# Reading a minibinder interface on Imm1

A histidine stands out on the surface of Imm1, an immunity protein from Pseudonocardiaceae, in a site that combines aromatic rings with many acidic side chains. Here a 63-residue minibinder is varied against that site. Every structure is predicted, and every verdict on binding comes from scoring those models rather than from measurement.

Target sequence: MSFTAHWHVYRPDELPAEETLVVETPADVDHLVARLSDPDSSPAMVFHSARPEIVSEWSGETVDDHLLWALVHKGFGYLDFHSPEHVSCALVGDPASEGYHYDYVDYDPGSGVALDLFTRALKEFLRTAERPTCAEWRDTD

Starting binder: SRKKRVLDAAQEQLGMPRHILFARPDPDDPDVVHVMYIFRRDGERVVQRYRYRESTGELTRVD

Co-folded model of the target and the binder:
Amino acid sequence: MSFTAHWHVYRPDELPAEETLVVETPADVDHLVARLSDPDSSPAMVFHSARPEIVSEWSGETVDDHLLWALVHKGFGYLDFHSPEHVSCALVGDPASEGYHYDYVDYDPGSGVALDLFTRALKEFLRTAERPTCAEWRDTD
Amino acid sequence: SRKKRVLDAAQEQLGMPRHILFARPDPDDPDVVHVMYIFRRDGERVVQRYRYRESTGELTRVD
Repeated sequence: MSFTAHWHVYRPDELPAEETLVVETPADVDHLVARLSDPDSSPAMVFHSARPEIVSEWSGETVDDHLLWALVHKGFGYLDFHSPEHVSCALVGDPASEGYHYDYVDYDPGSGVALDLFTRALKEFLRTAERPTCAEWRDTD
Repeated sequence: SRKKRVLDAAQEQLGMPRHILFARPDPDDPDVVHVMYIFRRDGERVVQRYRYRESTGELTRVD
């Protein structure tokens, strides 16, 4: 099983660099976390290969049934997960984490976790394609 | 909340599932909220972006 991550890296006086990584192994997760630790990285959109595509009853368009947003910001890892089973949820984390709100996804203060737990959660997601159980979640909607 | 209201309006107008709709307030225009949604076309993911004007309820594609 695998997942893909897509994000941007912002640069002074240049267009943001588009970045993509296919993650197939636990070591690829470690590589992704290192890449996202660049302070100029945007949140990454993560799609798992084992989850189904669905046809939206609202639009008739084919869509992924999920989206996992992953961000590393100032030493904390943040996850926001959207799916039919979990409409919108985010991690419950360390009170010292300041959050993030500069893009399409918001992370509240206190929703960031230590990078070792963030990494474990991504490795579980790679293995299961389901919301990681090694971390605590709260509904955000 | 503001994002929830905007996303509810966008879902109604676009007919998209909520889990693929996202909103970000415009940093300079307090009447504008940017909306993004993600779907598949011909086996590829496509991102479409819209501008939502709260005073009018108008949703305009910008890409």

The histidine is the target's His82, which initially touches binder Phe22. Elsewhere, binder Met36 rests against target Trp69 and Tyr104, and several binder arginines pair with the target's acids. Each round starts from the best design so far.

## The binder's strands and helix

Round 1 changes binder Ile38 to Val and scores about level with the start. Either side chain on the second strand touches target Phe47, so the extra carbon seems dispensable here. Ile38 stays.

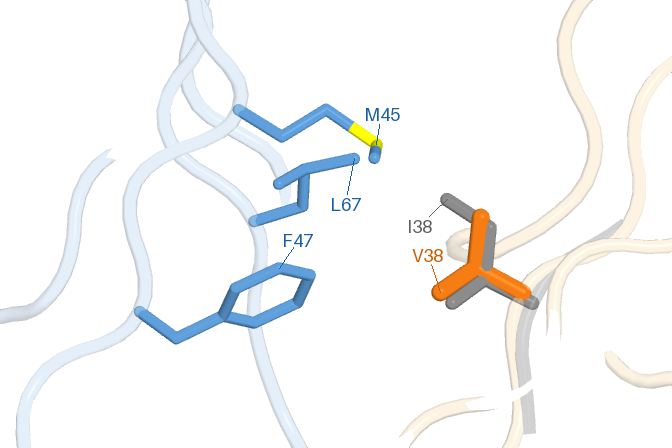
Ile38 to Val, with the old side chain gray, the new one orange, and target Met45, Phe47 and Leu67 blue. In every panel, a dashed line is a polar contact in that particular model; some don't hold up in repeat predictions, and the text doesn't count them.

In round 2, binder Phe22 to Tyr makes no clear difference in silico and is dropped. This first-strand ring still meets target Leu67 and His82, although the preceding loop loses contacts with target Ser56 and Ser59.

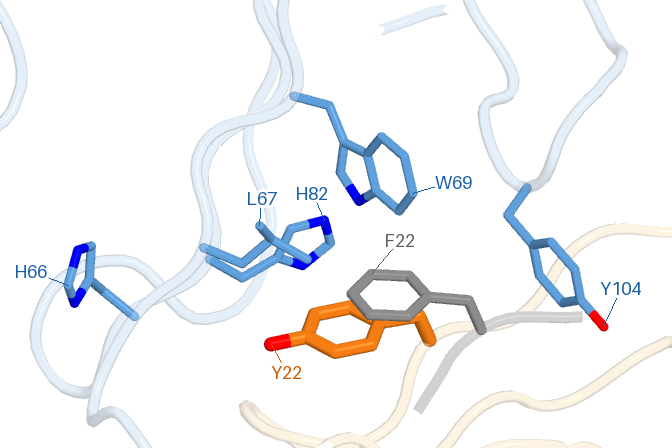
Phe22 to Tyr among target Leu67, Trp69, His82 and Tyr104.

Binder Lys3 to Arg, in round 3, leaves predicted binding essentially unchanged. Arginine reaches from the helix to target Asp106, where lysine has no steady partner, but the added contact brings no evident benefit. The starting design stands.

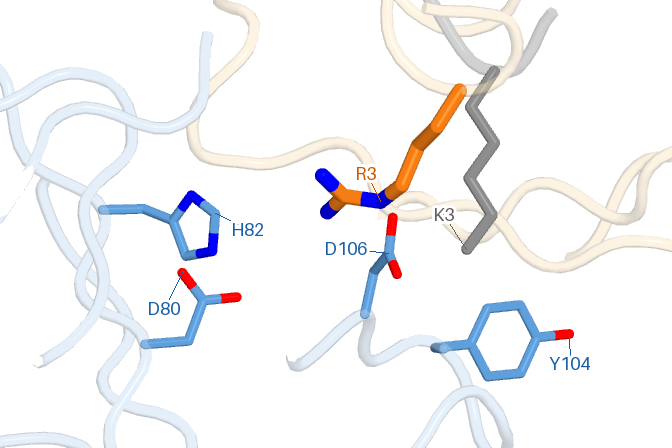
Lys3 to Arg with target Asp80, His82, Tyr104 and Asp106.

## The binder's loop and the acidic edge

Round 4 combines binder Met16 to Tyr, His19 to Tyr and Ile20 to Met, and outperforms the start in silico. Within this loop, position 16 still only grazes target Ser56 and Trp58. Tyr19 keeps the contact with target Asp65 and spreads across His82, Ser83, Pro84 and Val87, while position 20 trades target Val63 for Leu67. Binder Arg24 also gains hydrogen bonds to the target backbone. The larger ring at 19 is a plausible contributor, but no change is isolated. All three carry forward.

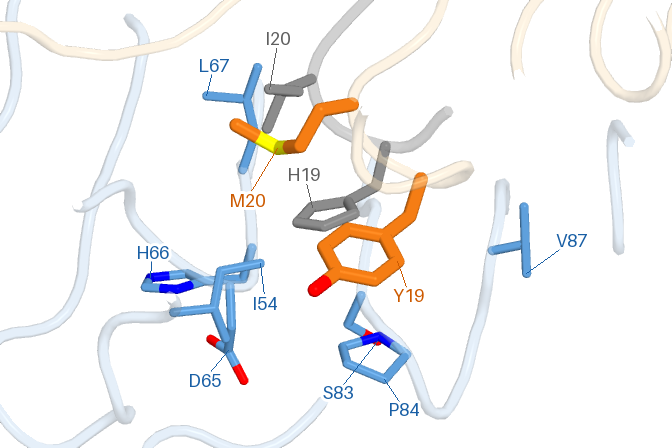
His19 to Tyr and Ile20 to Met with target Asp65, Leu67, Ser83, Pro84 and Val87.

Round 5, binder Gln48 to Arg, is predicted to boost binding and is kept. Glutamine on the third strand has no steady partner, whereas the longer, positively charged arginine forms a salt bridge with target Glu61, a likely source of the gain. A hydrogen bond also appears between the backbone of binder Tyr19 and target His82.

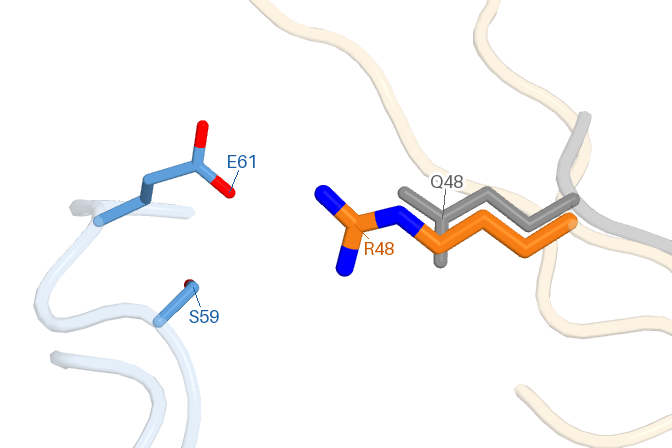
Gln48 to Arg near target Ser59 and Glu61.

With binder Tyr19 to Phe, round 6 scores above the best design so far and replaces it. The ring keeps the same neighbours and its backbone keeps the bond to target His82, so the hydroxyl appears unnecessary. Removing it may spare the cost of stripping water from a polar group. Farther off, binder Arg45 switches its hydrogen bond from target Tyr104 to Tyr102.

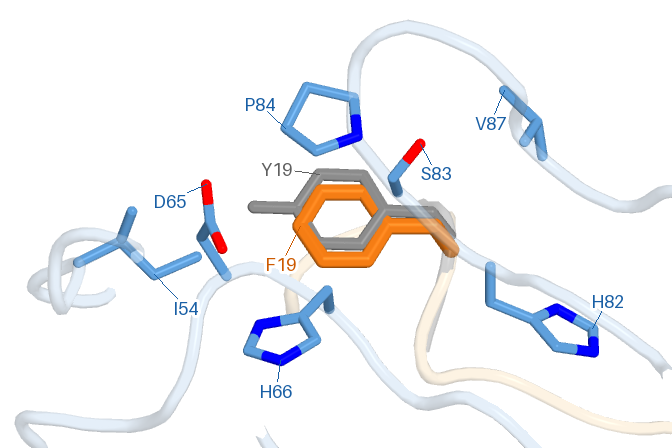
Tyr19 to Phe among target Asp65, His82, Ser83, Pro84 and Val87.

Round 7 changes binder Arg18 to His and underperforms badly in silico. The loop residue still touches target Val87, but histidine, shorter and mostly uncharged, loses the salt bridge to target Asp141. Binder Phe19 also loses its backbone hydrogen bond, suggesting that the charge pair helps seat the loop. Arg18 stays.

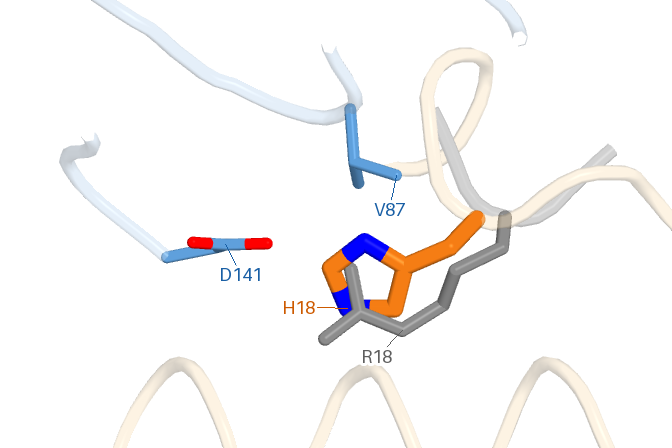
Arg18 to His beside target Val87 and Asp141.

Binder Met20 to Arg, in round 8, scores far below the best design so far and is discarded. Methionine lies against target His66 and Leu67, but the arginine variant cannot be placed reliably, so its contacts are unknown. A charged group may be a poor match for the greasy leucine surface.

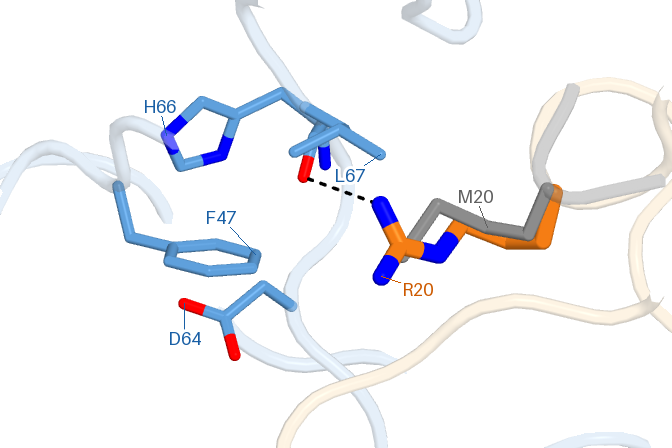
Met20 to Arg with target Phe47, Asp64, His66 and Leu67.

Round 9 brings binder Gln13 to Met, Pro17 to Trp and Tyr37 to Trp, together predicted to diminish binding sharply. Helix position 13 loses its faint touch on target Trp58. In the loop, Trp17 keeps target Ile54 and adds Val63, while Trp37 on the second strand presses more closely on target Glu61 and Val63. The binder shifts, and its Phe19 and Arg24 lose polar contacts. The added bulk may displace it, though no single change can be blamed. None is kept.

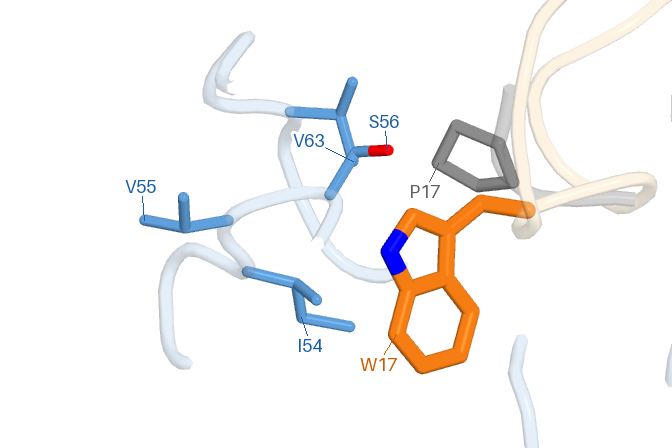
Pro17 to Trp near target Ile54, Val55, Ser56 and Val63.

## Across the sheet and its margins

In round 10, binder Phe19 to Ile, Phe22 to Tyr and Arg24 to Phe score far below the best design so far, and all are dropped. Beforehand, both phenylalanines touch target His82, and first-strand Arg24 bonds to target His101, Asp106 and the backbone of Tyr102 and Asp103. The variant has no trustworthy placement. Phenylalanine cannot supply arginine's polar bonds, but that is only one possible cause.

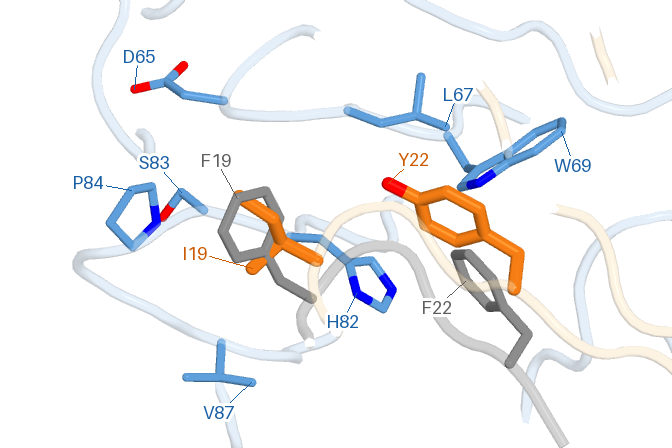
Phe19 to Ile and Phe22 to Tyr with target Leu67, Trp69, His82 and Pro84.

Round 11, binder Arg45 to His, underperforms in silico. From the third strand, arginine lies along target Met45, Trp69 and Tyr104 and hydrogen-bonds to Tyr102. Histidine keeps target Met45 but otherwise turns to His6 and Phe47. It probably lacks the reach to span the same aromatic patch, and Arg45 is retained.

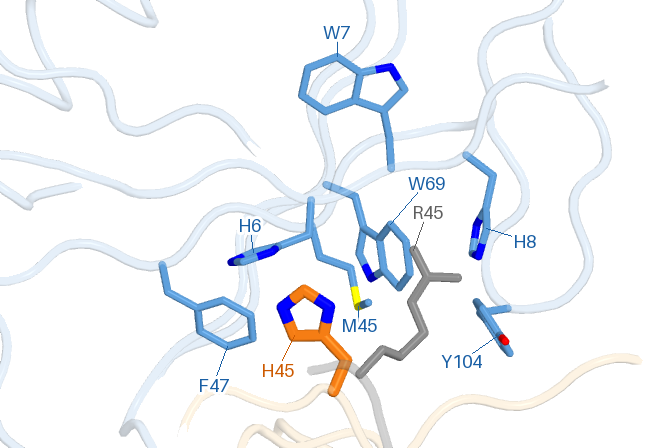
Arg45 to His among target His6, Met45, Phe47, Trp69 and Tyr104.

Changing binder Leu14 to Phe in round 12 is predicted to diminish binding greatly. Either helix residue merely brushes target Trp58, so the local contacts do not explain the result. Losses at binder Phe19, Arg24 and Ile38 could reflect an indirect disturbance of the binder's shape. Leucine stays.

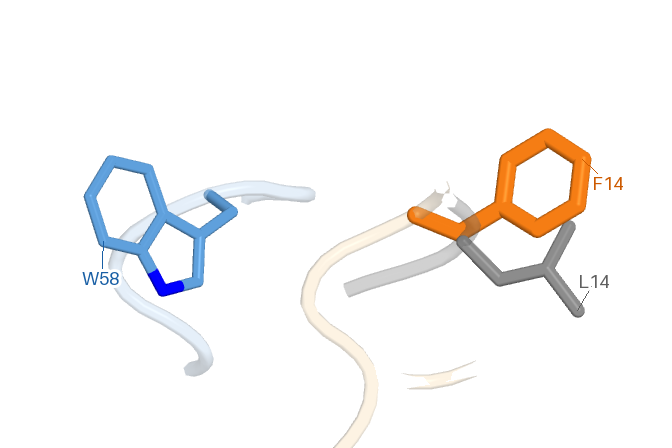
Leu14 to Phe beside target Trp58.

Round 13 changes binder Arg40 to Asn and scores far below the best design so far. On the second strand, a salt bridge to target Asp64 becomes a hydrogen bond from a neutral amide, and contact with target His6 disappears. Binder Arg45 also loses its hold on the aromatic patch. Both charge and length seem useful, and Arg40 remains.

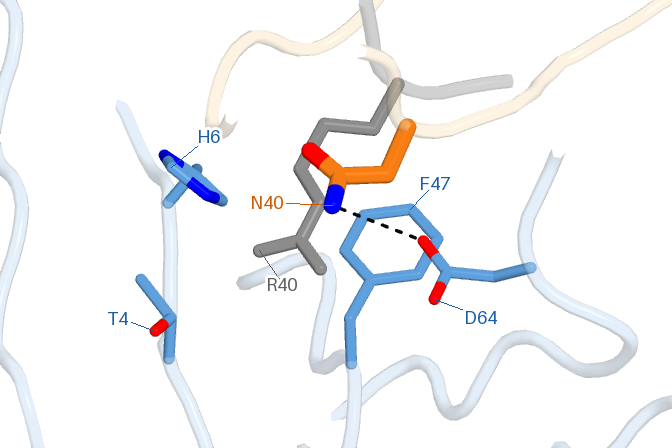
Arg40 to Asn with target Thr4, His6, Phe47 and Asp64.

Binder Phe19 to Ala, Arg24 to Leu and Arg49 to Leu underperform heavily in silico in round 14. Alanine still meets target His82 and Ser83 but gives up Asp65, Pro84 and Val87. Leucine at 24 loses the polar network and only skims target Tyr104, while third-strand position 49 loses its own slight touch there. The losses at 19 and 24 look the likelier causes, but cannot be separated. The set is discarded.

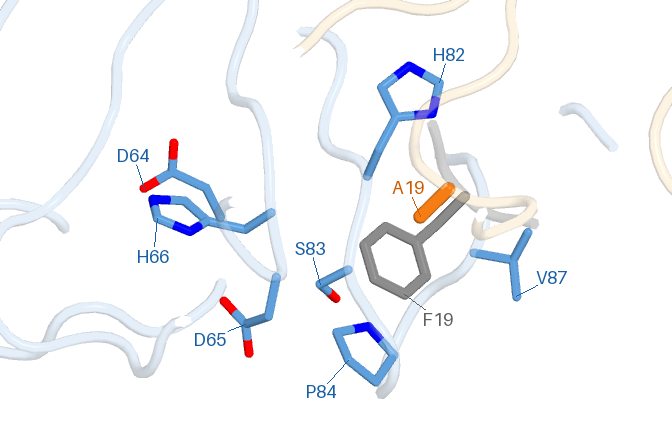
Phe19 to Ala with target Asp65, His82, Ser83, Pro84 and Val87.

## The target's aromatic patch

Round 15 changes binder Ile38 to Val on the current background and scores above the best design so far, so valine carries forward. Isoleucine by now rests on target Met45, Trp69 and Tyr104, whereas valine only grazes Met45, Phe47 and Val63. The binder shifts, giving up some contacts while its Lys3 pairs with target Asp106 and its Tyr16 and Pro17 reach target Ser59 and Ser56. Since the same change is neutral in round 1, the smaller side chain may allow better seating only once the other changes are present.

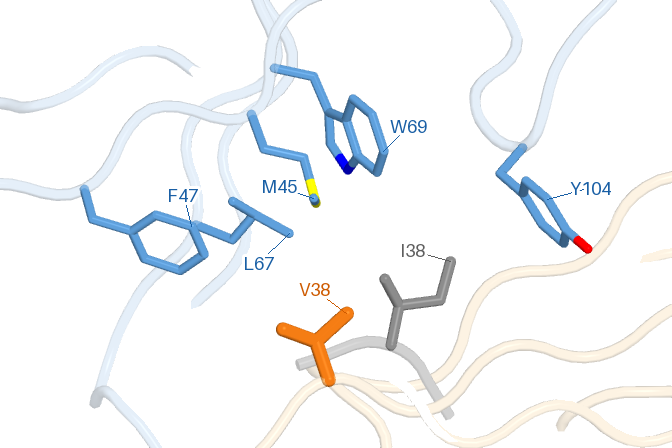
Ile38 to Val among target Met45, Phe47, Leu67, Trp69 and Tyr104.

In round 16, binder Phe22 to Tyr is predicted to diminish binding steeply and is rejected. The ring keeps target Leu67, Trp69 and Tyr104 but loses His82, and binder Arg18 loses its salt bridge to target Asp141. Tyrosine is tolerated in round 2, so the rearranged interface may leave less room for its hydroxyl.

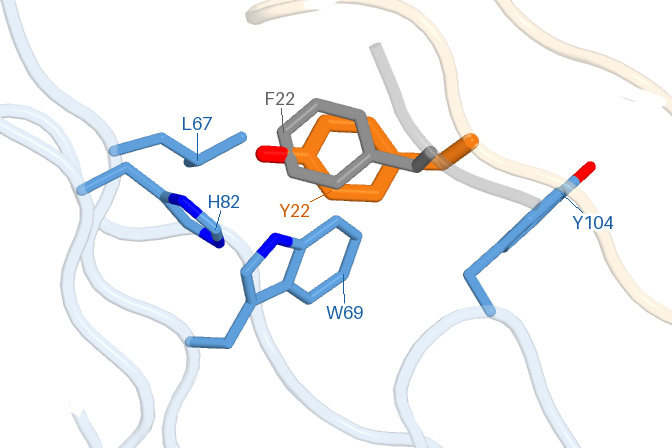
Phe22 to Tyr with target Leu67, Trp69, His82 and Tyr104.

## What Imm1 asks of a binder

The overall best design comes from round 15 and scores far above the start, with a confidently predicted interface. It carries Met16 to Tyr, His19 to Phe, Ile20 to Met, Ile38 to Val and Gln48 to Arg.

Final binder: SRKKRVLDAAQEQLGYPRFMLFARPDPDDPDVVHVMYVFRRDGERVVRRYRYRESTGELTRVD

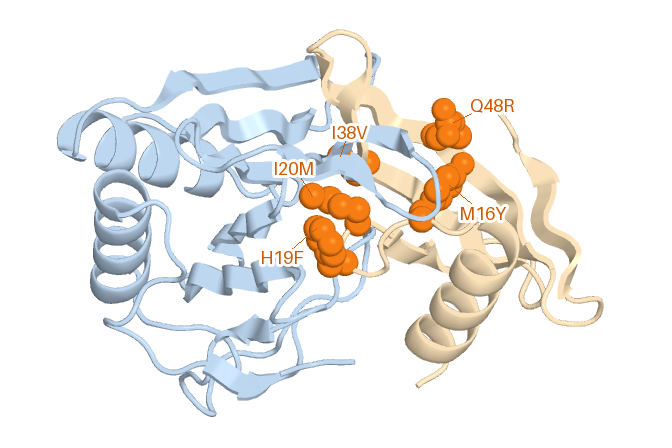
The final complex, with the target pale blue, the binder pale orange and side chains that differ from the start as orange spheres.

The predictions favor a hydrophobic centre, with phenylalanines at binder positions 19 and 22 against target His82, Met20 on target Leu67, and Met36, which is never varied, on target Trp69 and Tyr104. In that setting, the smaller valine is preferred at binder position 38.

Around the centre they favor long, positive binder side chains: Arg18 for target Asp141, Arg40 for target Glu53 and Asp64, Arg45 for target Phe47 and Asp64, and Arg48 for target Glu61. Binder Arg24 bonds to the target backbone at Tyr102, though its contribution is never tested alone.

They disfavor shortening binder arginines 18, 40 or 45 to histidine or asparagine where tried, putting arginine at 20 or phenylalanine at 14, and adding hydroxyls to the central rings of the developed interface. Recheck neutral changes after the interface moves, because their predicted effect can turn in either direction.